# Tuning an antibody against a DUF732 protein

The target was a DUF732 domain-containing protein from Synechococcales, or possibly one domain of it. The site was mostly helical, with a few adjoining loop residues.

Target: MRSLRLGLAVVLGLATAFSGSSAIAASALLESVKQNPQVAKSLCAEFRKLNSQGVRSSSPQAIAMVARRQGISPSDAEIVITYVVGLHCPDVR

Starting antibody Fv: VH: QVQLKQSGPGLVAPSQSLSITCTVSGFSLTDHDISWVRQPPGKGLEWLGVIYSKGNTNYNSALKSRLTISKDNSKSQVFLKMNSLQSEDTARYYCASQKVGSFGMDYWGQGTSVTVSA VL: DVLMTQSPLSLPVSLGDQASISCRSSQSLGPSAIFMNLEWYLQKPGQSPKLLIYKVSNRHSGVPNRFSGSGSGTDFTLKISRVEAEDLGVYYCFQEYLDEETFGGGTKLEIK

A model of the two together, with the target as the first chain:
Amino acid sequence: MRSLRLGLAVVLGLATAFSGSSAIAASALLESVKQNPQVAKSLCAEFRKLNSQGVRSSSPQAIAMVARRQGISPSDAEIVITYVVGLHCPDVR
Amino acid sequence: QVQLKQSGPGLVAPSQSLSITCTVSGFSLTDHDISWVRQPPGKGLEWLGVIYSKGNTNYNSALKSRLTISKDNSKSQVFLKMNSLQSEDTARYYCASQKVGSFGMDYWGQGTSVTVSA
Amino acid sequence: DVLMTQSPLSLPVSLGDQASISCRSSQSLGPSAIFMNLEWYLQKPGQSPKLLIYKVSNRHSGVPNRFSGSGSGTDFTLKISRVEAEDLGVYYCFQEYLDEETFGGGTKLEIK
């Protein structure tokens, strides 16, 4: 009984080591967009400029650029782009 | 423990191609973007391009027709190829990493000098 | 295309002085810092560049608090409150705007 407790503590310690903070950054960006329409309008203007250069907001290139610039994952960048475009700038391609 | 090590030719004849390998350790190429930057002797830094963690690329528009950036995630290697070299391509060439979900090129290789001369 | 113009090109100082380095973009980098990524790098003699500041004003890990970044729109500033010998070298601003990534021309911080 007592010799097995050490192994369980090691396993539990490893399980807690993988907590990431990426979701916190994406949530903060989404919340900022929800609380301040000027943030959404600024993002829409950037997407329209990308469109004028032949880059779609849904493209892998646009997703990677937003992810890198905002310090978030590509998956979270796609969520932010979809939210902003769908709600604030449906003319963006 | 993060390192970026570069290898490539030091001297290249005009009109030939440059190939540089950046070998990374201490992180995965699936979690980082790798940028290439050059610096001509006595001059400033010039951004060349990036390969993103997912494998898509973006290039300096003035150099785009001559550049190819690629990688092999399993070998932890990123490759820069530049065609049609001229004397103005003489520079120190750097690779630098940025972690996905973070900001800035926080780790840089030592750079490798490339001289283009007849 | 976005051009990044730094001034001065050379900044001679005495140790302990305050230093101020300017970076100006040819286009506004946006009304919101959320979409804007303006960085500062230091290249010491014989070394690779090092990241100092990201997102205009955030110090990278291990960067002393005597370094501060500020600015918006087209005008950005890096300040060093008290210059130390290890601060000497060439400072570059770097921006990511749309699909353009651009370094400024550099500012050399040197002993007068």

Every structure and binding outcome here was computed rather than measured. H: and L: mark the antibody's heavy and light chains, each numbered sequentially; unprefixed residues belong to the target. Initially, H:Asp33, H:Ser35, H:Gln98 and L:Glu96 surrounded Arg68 with salt bridges and hydrogen bonds.

## 1. L:Phe35 and L:Lys55

L:phenylalanine 35 to valine and L:lysine 55 to threonine were scored together. Predicted verdict: loss. In CDR-L1, the phenylalanine had rested against Leu43, Glu46 and Val66, while the CDR-L2 lysine hydrogen-bonded to Arg69's backbone. Shorter side chains may have lacked the reach, but the variant could not be placed reliably.

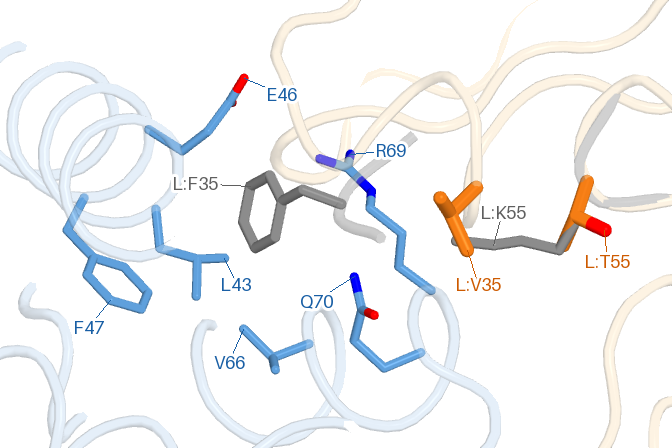
L:Phe35 to valine and L:Lys55 to threonine on the earlier pose, with old side chains gray, new ones orange, and target residues including Leu43 and Arg69 blue. Each close-up shows one of several predicted models, with close polar atoms joined by dashes; the text counts only contacts that most of the models share.

## 2. L:Ser32 and L:Tyr97

Modeling suggested that, upon swapping L:serine 32 to asparagine and L:tyrosine 97 to phenylalanine, the binder lost affinity. The CDR-L1 serine had grazed Val39 and Ser42, and the CDR-L3 tyrosine had leaned on Glu46. No trustworthy pose emerged to explain the loss.

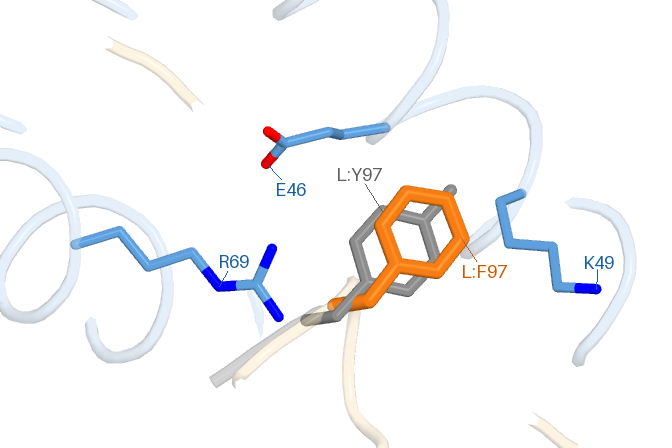
L:Tyr97 to phenylalanine, with Glu46, Lys49 and Arg69.

## 3. H:Asn56

Predicted binding after swapping H:asparagine 56 to valine was far better than that of the running best. This CDR-H2 position traded a hydrogen bond to Pro60's backbone for packing against Pro60 and Gln61. Valine probably suited the nonpolar proline ring and cost less to remove from water than an amide. The swap was kept.

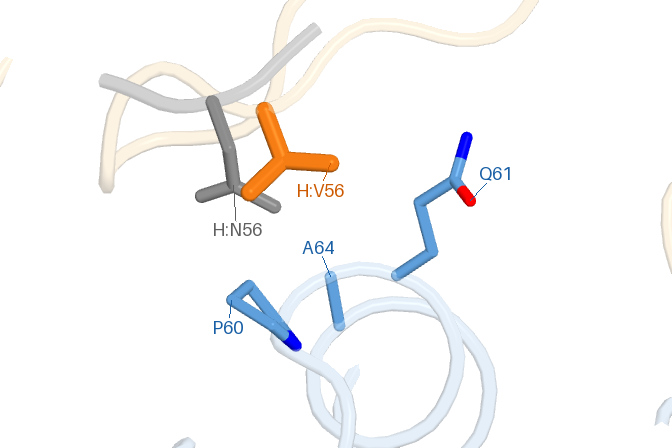
H:Asn56 to valine, with Pro60, Gln61 and Ala64.

## 4. L:Ser32 and L:Ala33

As a result of swapping L:serine 32 and L:alanine 33 to phenylalanine, predicted affinity increased. The serine had touched Val39, whereas L:Phe32 covered Gln38, Val39 and Ser42. L:Phe33 reached Glu46, where alanine had made no lasting contact. The larger rings plausibly buried more surface, though neither was tested alone. Both were carried forward.

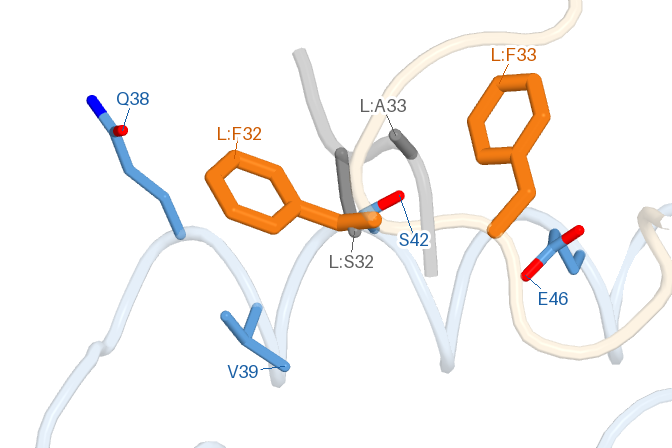
L:Ser32 and L:Ala33 to phenylalanine, with Gln38, Val39, Ser42 and Glu46.

## 5. L:Phe35 and L:Leu98

Computed annotation for L:phenylalanine 35 to methionine with L:leucine 98 to tryptophan: strongly affinity-reducing. The CDR-L3 leucine had contacted Lys49 and Leu50. Tryptophan took over the phenylalanine's patch of Glu46, Phe47, Leu50, Met65 and Val66, while methionine settled against Leu43, Val66 and Arg69. Neighboring contacts with Val39 and Leu29 disappeared, suggesting that the pair disturbed CDR-L1's fit.

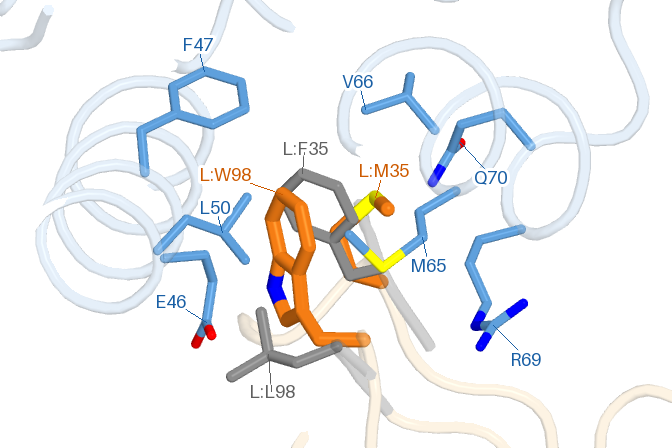
L:Phe35 to methionine and L:Leu98 to tryptophan, with Glu46, Phe47 and Val66.

## 6. L:Glu96 and L:Tyr97

L:glutamate 96 to leucine and L:tyrosine 97 to arginine were scored together. Predicted verdict: gain. Leucine still lay against Arg68 but gave up salt bridges to Arg68 and Arg69. Arginine lost tyrosine's Glu46 contact and approached the similarly charged Lys49.

These local changes did not explain the gain. It may have come from a shift in pose, which added an H:Ser35 hydrogen bond to Arg68 and brought H:Tyr52 against Met65 and L:Phe35 against Leu29. Both swaps were kept.

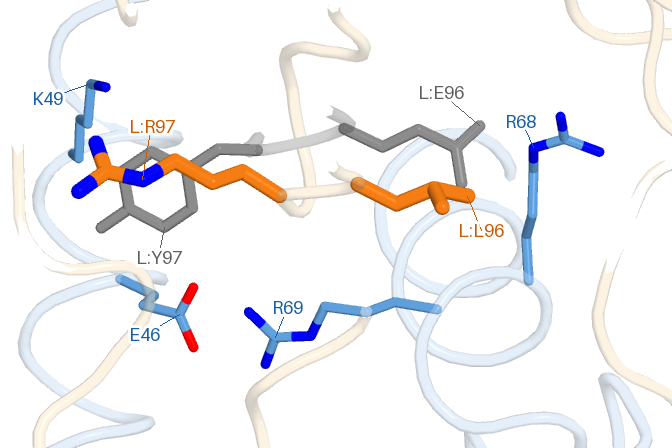
L:Glu96 to leucine and L:Tyr97 to arginine, with Lys49, Arg68 and Arg69.

## 7. H:Ser102

Modeling suggested that, upon swapping H:serine 102 to glutamate, the binder roughly retained its affinity. This CDR-H3 position brushed Gly71 before, and Ser21 too afterward, apparently offering the new charge no partner. The running best stayed unchanged.

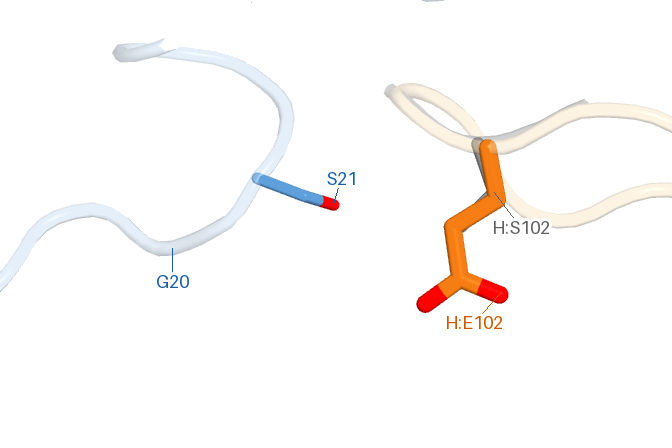
H:Ser102 to glutamate, with Gly20 and Ser21.

## 8. H:Tyr52 and L:Phe35

Predicted binding after swapping H:tyrosine 52 to phenylalanine and L:phenylalanine 35 to tyrosine was worse than that of the running best. The CDR-H2 ring kept its contacts with Ala64, Met65 and Arg68. The light-chain ring left Leu29, Val39, Leu43 and Arg69 and only skimmed Gln70. Its added hydroxyl may have suited that largely nonpolar patch poorly, although the swaps were not separated.

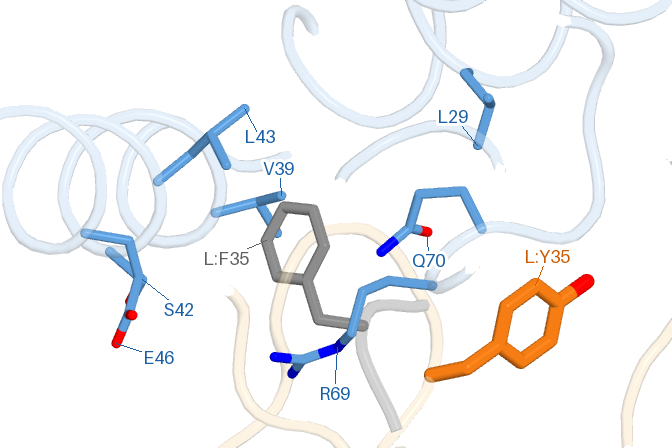
L:Phe35 to tyrosine, with Leu29, Val39, Leu43 and Gln70.

## 9. L:Ile34

As a result of swapping L:isoleucine 34 to leucine, predicted affinity decreased. Isoleucine had nestled against Ala28 and Leu29, its backbone hydrogen-bonded to Gln70. Leucine met Leu29 and Ser32 without that bond, and the pose shifted, moving L:Phe32 off its patch. Since these side chains are isomers, shape seemed to matter beyond hydrophobicity.

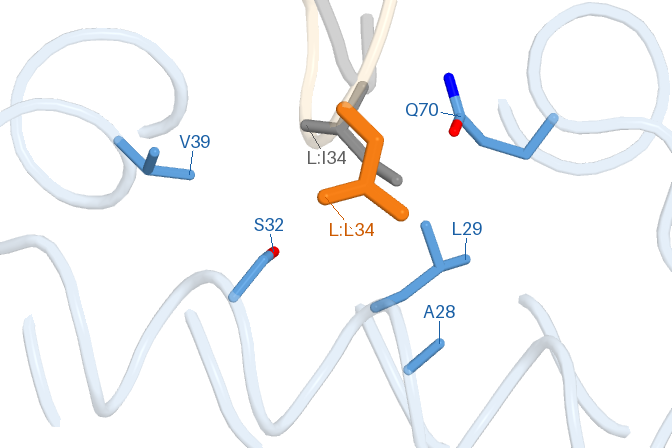
L:Ile34 to leucine, with Ala28, Leu29, Ser32 and Gln70.

## 10. L:Leu98

Computed annotation for L:leucine 98 to aspartate: affinity-reducing. Leucine had fitted against Glu46, Met65, Val66 and Arg69. In a shifted pose, aspartate made a backbone hydrogen bond to Arg69 but lost that packing and put negative charge near Glu46. Repulsion and lost nonpolar contact probably both contributed.

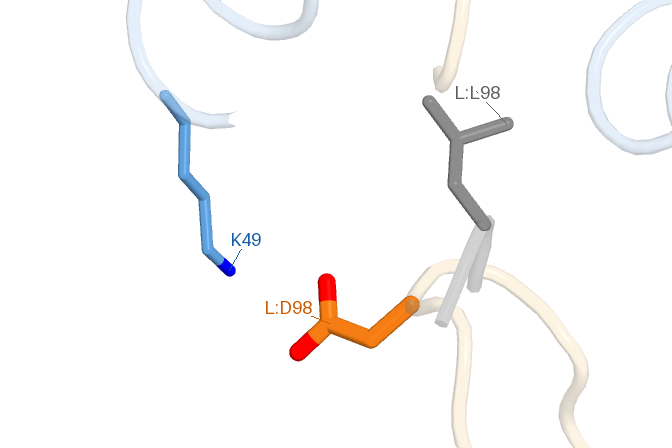
L:Leu98 to aspartate, with Lys49, the old binder laid onto the new pose.

## 11. L:Pro31 and L:Asn37

L:proline 31 to aspartate and L:asparagine 37 to arginine were scored together. Predicted verdict: neutral. Within CDR-L1, aspartate lost only proline's glancing contact with Ser42. Arginine preserved asparagine's hydrogen bond to Arg69's backbone and added packing there, without evident net benefit. Neither swap was adopted.

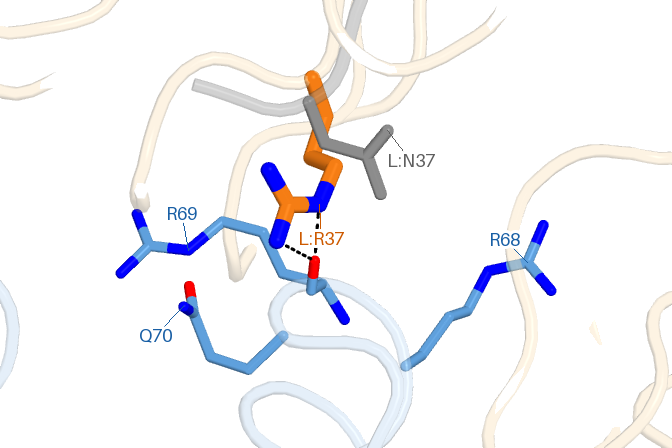
L:Asn37 to arginine, with Arg68, Arg69 and Gln70.

## 12. H:Thr57 and L:Ile34

Modeling suggested that, upon swapping H:threonine 57 and L:isoleucine 34 to valine, the binder lost affinity. The CDR-H2 position scarcely reached Gln61 either way. L:Val34, one carbon smaller, lost isoleucine's packing and Gln70 bond, merely grazing Leu29, Ser32 and Val39, and L:Phe32 moved again. This resembled variant 9, although the heavy-chain swap could have contributed.

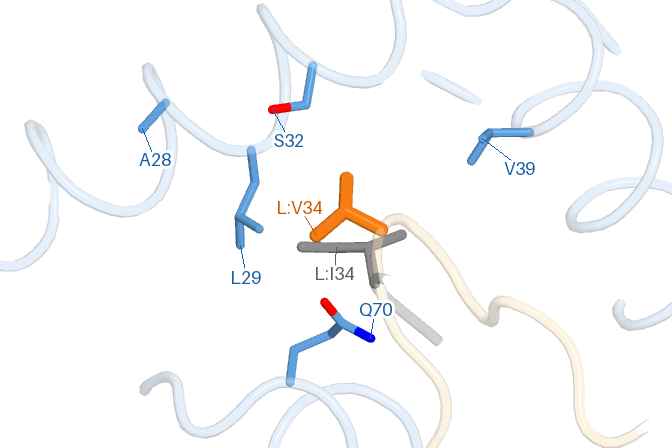
L:Ile34 to valine, with Ala28, Leu29 and Gln70.

## 13. H:Ser102 and L:Leu98

Predicted binding after swapping H:serine 102 to threonine and L:leucine 98 to glutamine was worse than that of the running best. H:Thr102 remained peripheral, near Arg68 and Gly71. Like aspartate earlier, glutamine replaced leucine's packing with a backbone hydrogen bond to Arg69, suggesting that even an uncharged polar group fitted poorly here.

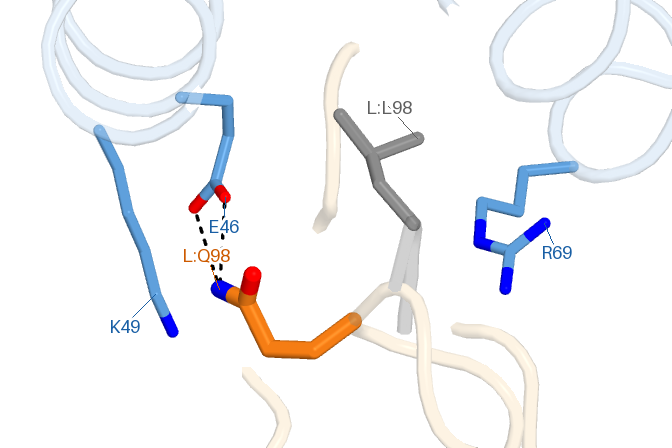
L:Leu98 to glutamine, with Glu46, Lys49 and Arg69, the old binder laid onto the new pose.

## 14. L:Leu96

After swapping L:leucine 96 to arginine, predicted affinity held. Packing against Arg68 gave way to a positive charge beside it, so the contacts did not explain this tolerance. The running best kept leucine.

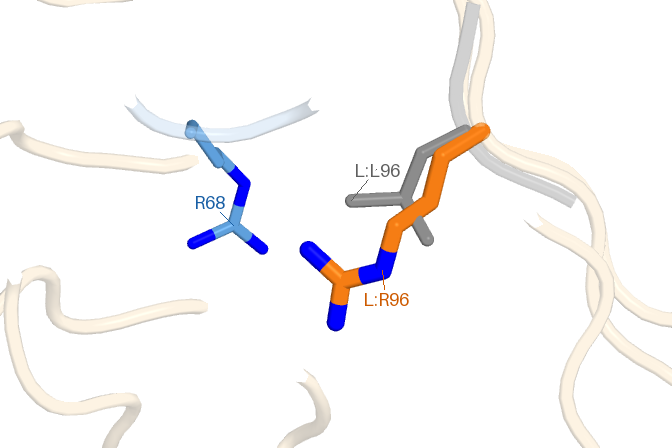
L:Leu96 to arginine, with Arg68.

## 15. L:Pro31 and L:Asp99

Computed annotation for L:proline 31 to histidine with L:aspartate 99 to tyrosine: affinity-reducing. Histidine lost proline's faint Ser42 contact. The CDR-L3 aspartate had formed a salt bridge with Lys49, hydrogen-bonded to Gln53 and touched Leu50; tyrosine simply lay against Glu46 and Lys49. The bridge from H:Asp33 to Arg68 also vanished, so lost charge pairing was a plausible cause.

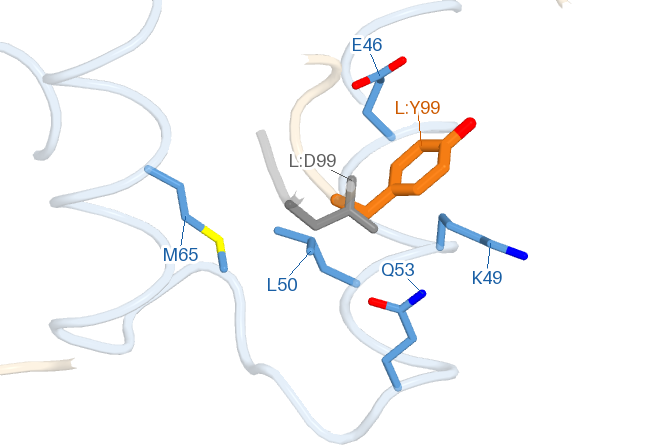
L:Asp99 to tyrosine, with Glu46, Lys49, Leu50 and Gln53.

## The best design and what the target wanted

Variant 6 was the overall best, predicted to bind far better than the start. It carried H:Val56, L:Phe32, L:Phe33, L:Leu96 and L:Arg97.

Final sequence: VH: QVQLKQSGPGLVAPSQSLSITCTVSGFSLTDHDISWVRQPPGKGLEWLGVIYSKGVTNYNSALKSRLTISKDNSKSQVFLKMNSLQSEDTARYYCASQKVGSFGMDYWGQGTSVTVSA VL: DVLMTQSPLSLPVSLGDQASISCRSSQSLGPFFIFMNLEWYLQKPGQSPKLLIYKVSNRHSGVPNRFSGSGSGTDFTLKISRVEAEDLGVYYCFQLRLDEETFGGGTKLEIK

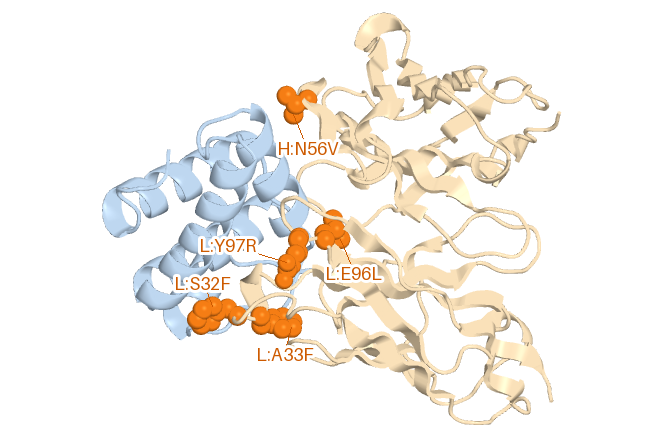
The final complex, target pale blue and binder pale orange, with changed side chains as orange spheres.

The predictions favored a polar cluster around Arg68, supplied by H:Asp33, H:Ser35, H:Gln98 and L:Glu101, though none of these was varied. Beyond it, they favored nonpolar packing: compact H:Val56 on Pro60, aromatic L:Phe32 on Val39, branched L:Ile34 and aromatic L:Phe35 around Leu29, and aliphatic L:Leu98 on Met65 and Val66. Acidic L:Asp99 complemented Lys49. The evidence for L:Phe32, L:Phe35 and L:Asp99 came only from paired swaps.

The predictions argued against reshaping L:Ile34, replacing L:Phe35, removing the charge of L:Asp99, or exchanging L:Leu98 for a polar or much bulkier residue.